Reading a minibinder's interface with a UspA domain

A histidine in the tail of the target, a UspA domain-containing protein from Actinomyces, hydrogen-bonds to the backbone of the starting minibinder. Nearby lie a strand, loops and a leucine-bearing helix. All structures and outcomes here are computed, with no laboratory test behind them.

Target: MAIVLSYHGNRESEAALQEALRLADVRRTSVVVVLARRESEDDARTAEDAEELLWSHLRHADIPFEIRHTQHEQEVADAVLDAAEEISADLIVLGLRPGGSGRTTVGPNASRILLDAPCPVVTTTTHR

Starting binder: MDYEDLTLDEFVEALVERFRERAKERGISDDDLVEIFSDFLEAFRENDSVVLINPDGLDFEVL

Predicted structure:
């Protein structure tokens, strides 16, 4: 029994991390964290911060975990869906960013995960 | 240049297409599906977390 989390270190994925840790504790499961890596200037800077933030949370969590890095050419959705199938995940957790008013969108990786998941998907936001 | 962000309407349409046959087995019309998934998006905006897709059923749950 395991949870797959999509994480990039931004606000929506931070909320997703907290929810995944909370669910794993309640369900007594492990978490496989798929850490997204991208080449862009924002992705490169965020990747360093994201991994450090991730470790700061995980080192204090009493929950078994594994961190998986996406390959340079790998789409995040593929990494998440592949991990979920491989471990027979019970749940996928991801953050969704509601857009600005009147322009909310669902990104291509999020939409693929939501449409193709082999298990339920928990979504989170940072409303507060 | 092929950016594939979905608007909310497009995402609801994709969800309806994905689950239409399962919904028909339960007597749920396409119009009902649109309402169900639109209600999910409204709940998503109002709550910290929801389960959107359940392979065993057409439902969502506020956590």
């Amino acid at each position: 029994m395991a949870i797959v989390l999509s994480y990039h270190g931004n606000r929506e994925s931070e909320a997703a991390l907290q929810e995944a840790l909370r669910l794993a504790d309640v369900r007594r499961t492990s978490v496989v964290v798929v850490l997204a890596r991208r080449e862009s200037e924002d992705d490169a800077r965020t990747a360093e911060d994201a991994e450090e933030l991730l470790w700061s949370h995980l080192r204090h969590a009493d929950i078994p975990f594994e961190i998986r890095h996406t390959q340079h050419e790998q789409e995040v959705a593929d990494a998440v869906l592949d991990a979920a199938e491989e471990i027979s995940a019970d749940l996928i957790v991801l953050g969704l960013r509601p857009g600005g008013s009147g322009r909310t969108t669902v990104g291509p990786n999020a939409s693929r995960i939501l449409l193709d998941a082999p298990c339920p998907v928990v979504t989170t936001t940072t409303h507060r | 240049m092929d950016y594939e962000d979905l608007t909310l309407d497009e995402f609801v349409e994709a969800l309806v297409e994905r689950f239409r046959e399962r919904a028909k087995e339960r007597g749920i019309s396409d119009d009902d599906l649109v309402e169900i998934f639109s209600d999910f998006l409204e709940a998503f905006r109002e709550n910290d977390s929801v389960v959107l897709i359940n392979p065993d059923g057409l439902d969502f749950e506020v956590l």

Every change is to the binder. Each mutant is made from the running best, initially the starting binder, and compared with it.

Problem: F11 packs against target V106, S111 and L114, while the backbones of N47 and D48 hydrogen-bond to target H127 and T125. What does F11→D + N47→R + D48→Y do?

Solution: The mutant is predicted to bind worse, has no reliable pose and is dropped. Burying aspartate's charge on a largely nonpolar patch may be costly, though any of the changes could contribute.

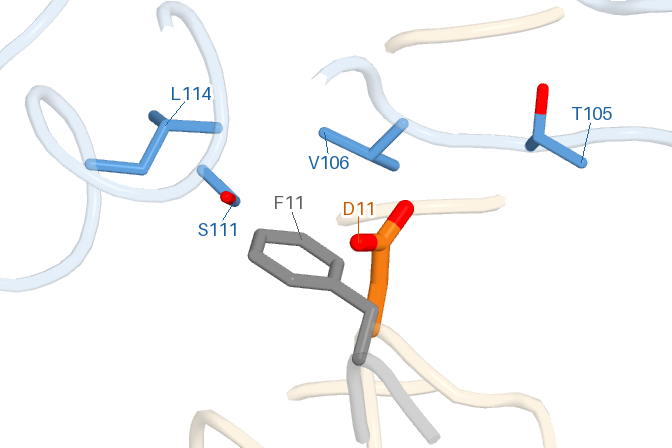
F11→D overlaid on the earlier pose near target V106, S111 and L114, with the old side chain gray, the new orange and target residues blue. The close-ups each come from a single predicted structure, whose polar contacts are dashed; only those that persist from model to model count as bonds in the text.

Problem: E4 grazes target P108, and L63 rests on target V122. How does E4→L + L63→V fare?

Solution: Predicted binding is weaker, and the start stays. The mutant cannot be placed confidently. Valine's shorter reach might matter, but the cause is unclear.

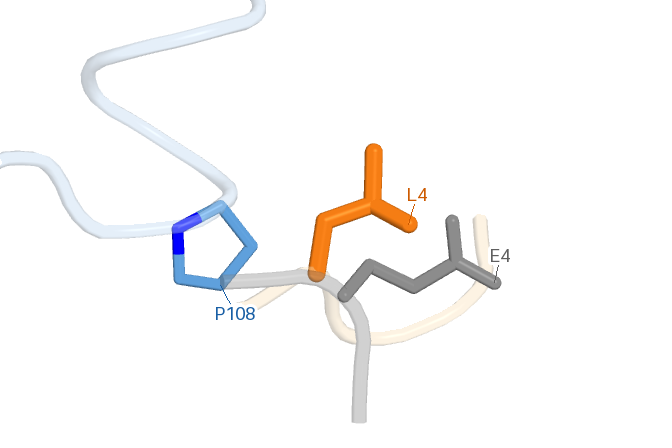
E4→L beside target P108.

Problem: D5 lies against target T105 and G107, F11 covers target V106, S111 and L114, and F40 brushes target T123. What follows from D5→Y + F11→Y + F40→E?

Solution: It comes out behind in the prediction, with no dependable pose, and is discarded. A hydroxyl or a charge replacing purely nonpolar surface could disturb the interface or the binder's fold.

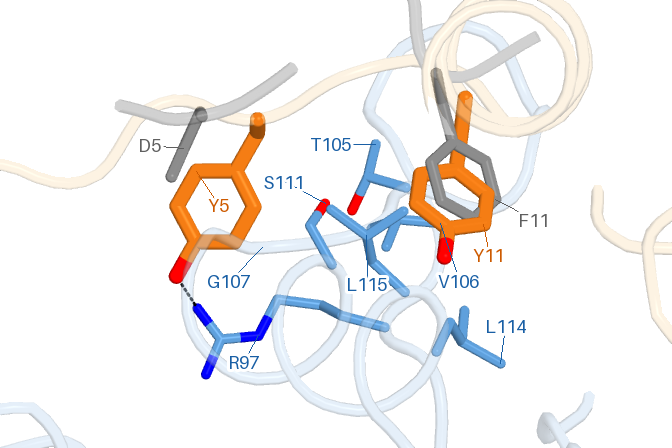
D5→Y and F11→Y near target T105, V106, G107, S111 and L114.

Problem: L8 packs on target T104, N47's backbone bonds to target H127, and S49 hydrogen-bonds to target E19. What about L8→F + N47→V + S49→L?

Solution: The modelled interaction gets weaker and the pose is uncertain, so nothing is kept. Leucine cannot supply serine's side-chain hydrogen bond, one possible cost among several.

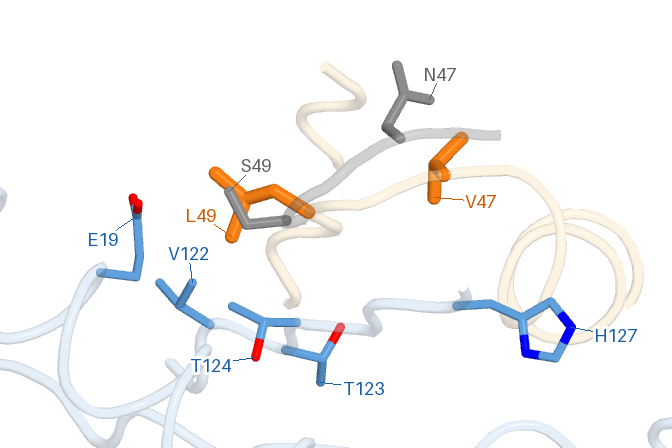
S49→L and N47→V near target E19, T124 and H127.

Problem: N47 meets target H127 through its backbone, and I53 skims target P120. What is the effect of N47→G + I53→H?

Solution: The pair is predicted to be deleterious, leaves no trustworthy pose and is rejected. Every mutant replacing N47 has fallen behind, hinting that asparagine shapes this loop, but it never changes alone.

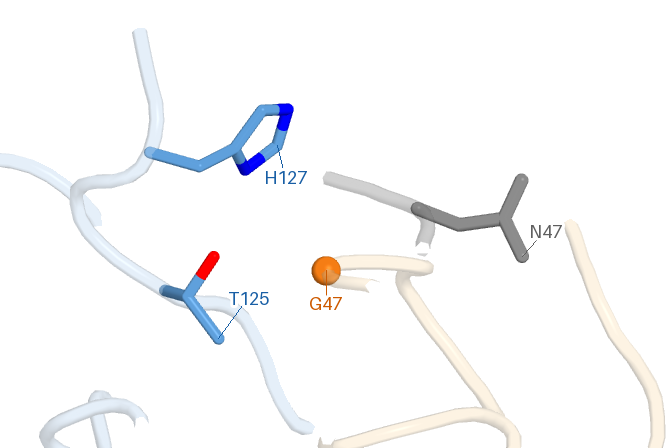
N47→G near target T125 and H127.

Problem: L6 shares a backbone hydrogen bond with target V106, and F44 packs on target L96 and T123 while its backbone bonds to target H127. Where does L6→M + F44→Y land?

Solution: Predicted binding is about the same, so the start remains. Y44 keeps the packing, reaches target T125 and hydrogen-bonds to target L96's backbone, while M6 makes only glancing contacts. Gains and losses may cancel.

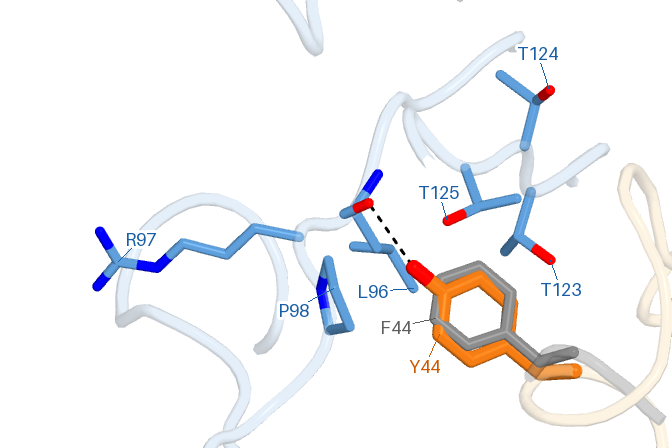
F44→Y beside target L96, T123 and T125.

Problem: L15 packs on target L115, and I53 only skims target P120. What happens with L15→M + I53→F?

Solution: The mutant is predicted to bind far better and becomes the running best. M15 still meets target L115, while F53's backbone pairs with target V121, and S49's with target T125. A better-seated binder strand may explain the gain, although the changes are not separated.

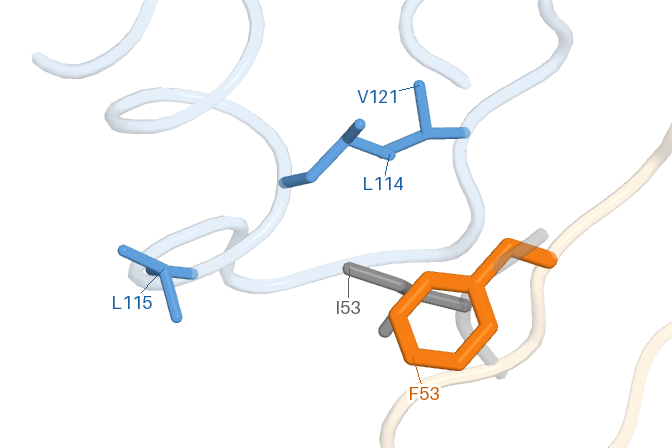
I53→F near target L114, L115 and V121.

Problem: R18 packs on target L115, hydrogen-bonds to its backbone and forms a salt bridge with target D116. S49's backbone pairs with target T125. How does R18→P + S49→R compare?

Solution: Predicted binding is far weaker, and both changes are dropped. The pose shifts, P18 keeps only the packing, R49 just grazes target T123, and F11 leaves target S111 and L114. Proline lacks arginine's charge and disrupts helices, so it plausibly contributes.

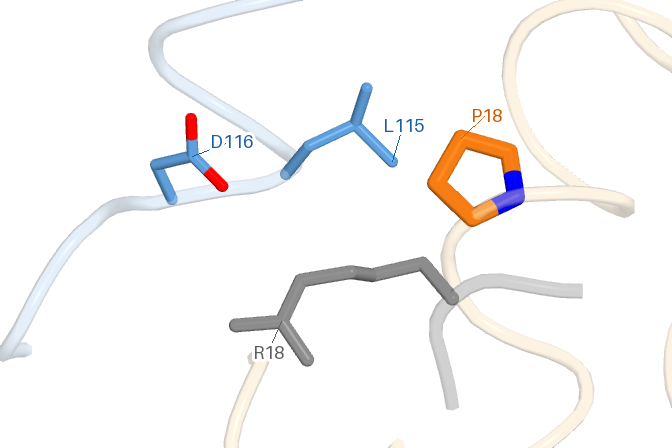
R18→P beside target L115 and D116.

Problem: E4 now packs on target P108, and M15 on target L115. What comes of E4→K + M15→L?

Solution: The pair is predicted to be neutral and is not kept. K4 has no lasting target contact, and L15 packs much as methionine does. Since leucine's return seems harmless, I53→F probably accounts for most of the earlier gain.

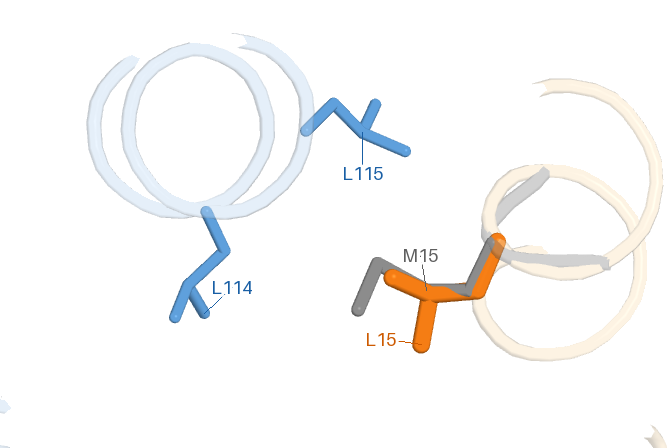
M15→L beside target L114 and L115.

Problem: F11 sits on target V106, S111 and L114, and R45 hydrogen-bonds to target T104. What does F11→L + R45→E do?

Solution: The modelled interaction hardly changes, so the running best stands. L11 loses target L114 but holds the rest, suggesting that a sizeable aliphatic side chain can serve. E45 also bonds to target T104, whose uncharged hydroxyl can partner either charge.

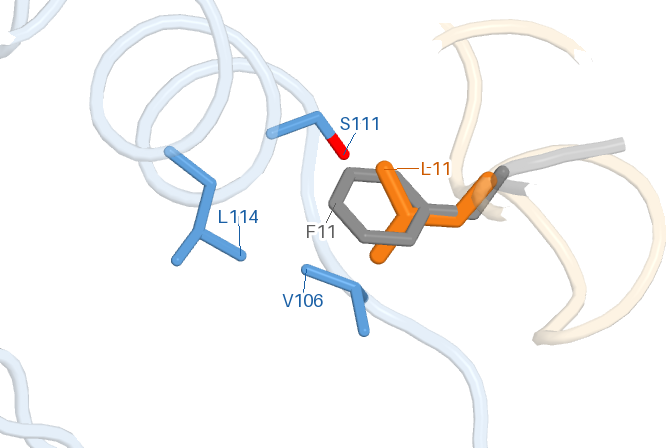
F11→L near target V106, S111 and L114.

Problem: L8 now has slight contact with target T104, and V50 packs on target E19 and T124. How does L8→Y + V50→P turn out?

Solution: It comes out ahead in the prediction and is the new running best. Y8 lies along target T104, T105 and V106, with a backbone hydrogen bond to T104. P50 keeps valine's contacts. Broader coverage of the target loop or a stiffer binder loop could be responsible.

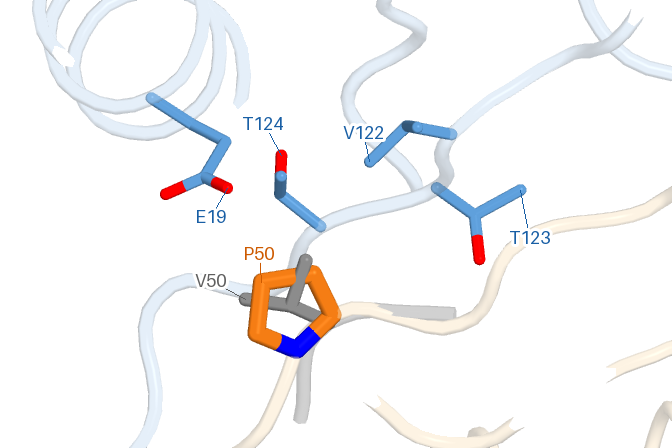
V50→P near target E19 and T124.

Problem: E4 and L41 lightly touch target P108 and V106 respectively, and L52 packs on target V122. What follows from E4→F + L41→I + L52→G?

Solution: This mutant is predicted to bind worse and is set aside. F4 and I41 remain marginal, and G52 only brushes target V121 and V122. Glycine removes nonpolar packing and tends to loosen strands, making it the likeliest cause.

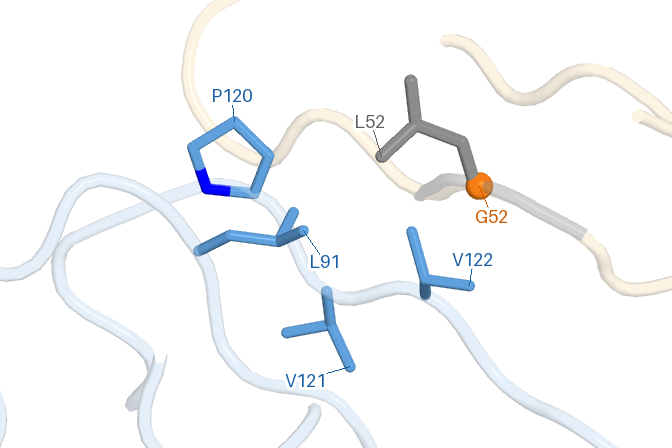
L52→G near target P120, V121 and V122.

Problem: Y8 lines target T104 to V106, F11 covers target V106, S111 and L114, and F53's backbone pairs with target V121. What about Y8→F + F11→V + F53→H?

Solution: The modelled interaction gets much weaker, no pose is reliable, and the running best holds. A lost hydroxyl, a small valine and a polar histidine could each cost something, and their shares are unknown.

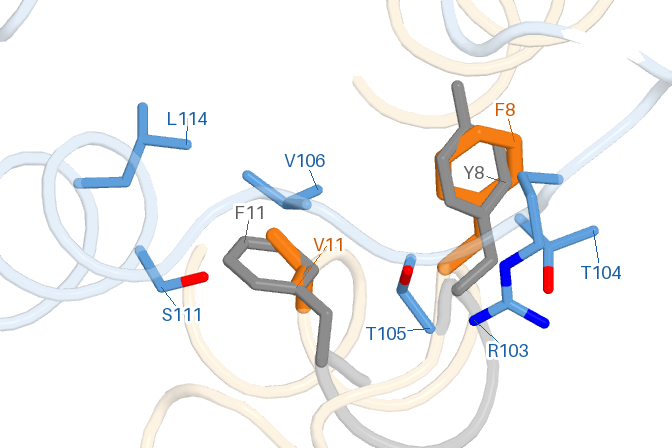
Y8→F and F11→V near target T104, T105, V106, S111 and L114.

Problem: E4 grazes target P108, F44 packs on target L96, and L52 on target V122. What is the effect of E4→P + F44→L + L52→M?

Solution: Predicted binding is stronger, and all three changes carry forward. P4 stays marginal, L44 reaches target T123 as well as L96, and M52 spans target P120 and V122. Y8 also gains hydrogen bonds to target T105. Flexible nonpolar side chains may fit these surfaces more closely, though no change is isolated.

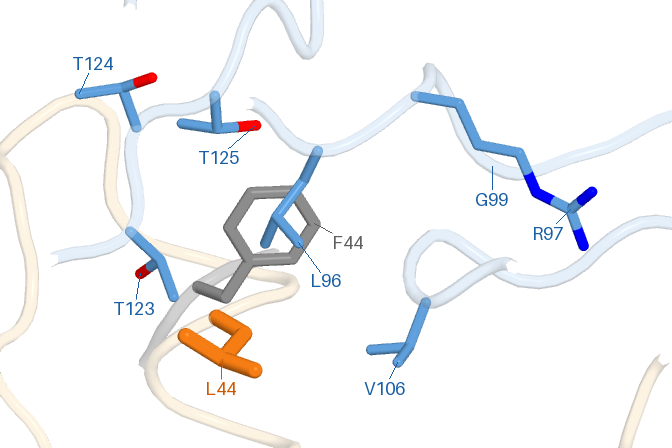
F44→L near target L96 and T123.

Problem: M15 packs on target L114 and L115, and R45's backbone bonds to target H127. Where does M15→L + R45→E land?

Solution: Predicted binding is essentially unchanged, and the mutant is not adopted. L15 keeps only target L115. E45 hydrogen-bonds to target T105 while Y8 loses its bonds there, so one partner may simply replace another.

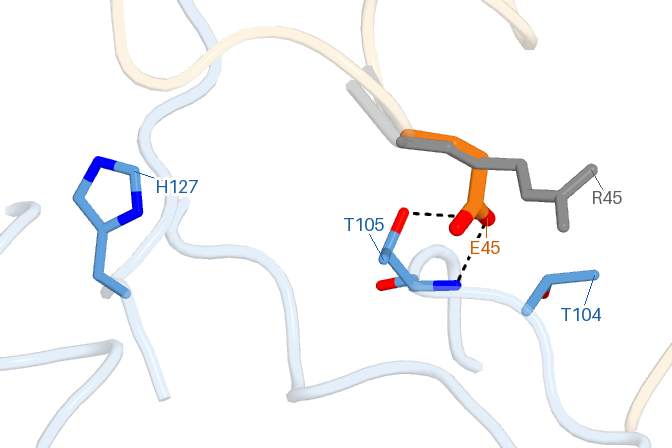
R45→E near target T104, T105 and H127.

Problem: Y3 packs on target R112, R45's backbone bonds to target H127, and P55 rests on target C119. How does Y3→Q + R45→S + P55→V fare?

Solution: It comes out far behind in the prediction and is discarded. Q3 lies on target P108 instead, S45 meets target R103 and T104, and V55 stays on target C119. Losing an aromatic ring against arginine may matter, but the contacts do not settle it.

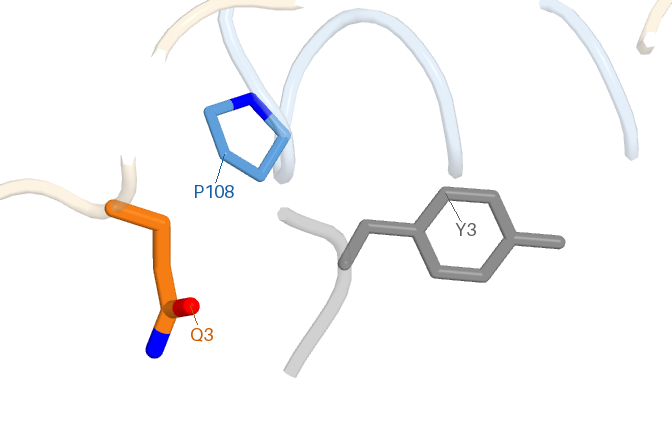
Y3→Q near target P108, with the old binder overlaid on the new pose.

The overall best carries E4→P + L8→Y + L15→M + F44→L + V50→P + L52→M + I53→F. It is predicted to bind far better than the start, with a confidently modelled interface.

Final binder: MDYPDLTYDEFVEAMVERFRERAKERGISDDDLVEIFSDFLEALRENDSPVMFNPDGLDFEVL

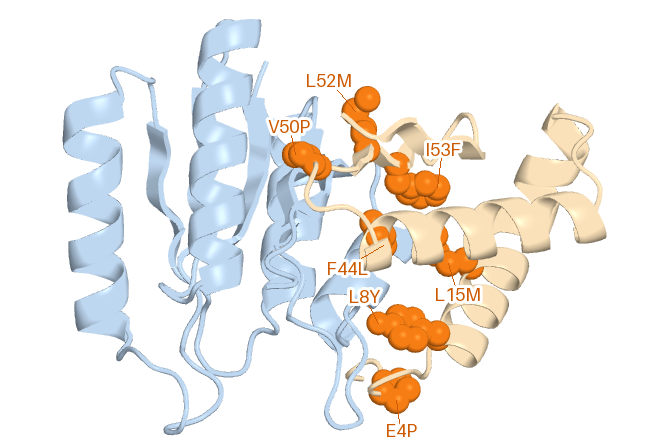
The final complex, with the target pale blue, the binder pale orange and side chains that differ from the start as orange spheres.

The predictions favor a binder that pairs its strand with the target's and covers the neighboring nonpolar surface. The backbones of binder V51 and F53 bond to target T123 and V121, with methionine or leucine at binder 52 over target V122 and phenylalanine at 53 against target L114. Target V106, L114 and L115 suit sizeable hydrophobic partners: phenylalanine or leucine at binder 11, and methionine or leucine at 15. Leucine at binder 44 fits target L96, and proline at 50 fits target E19 and T124.

Around this core, the predictions favor binder Y8 along target T104 and T105, Y3 against target R112, R18 paired with target D116, and N47 beside target H127. Binder 45 tolerates either charge. They argue against small or polar residues at binder 11, proline at 18, glycine at 52 and histidine at 53, although each of these appears only alongside other changes.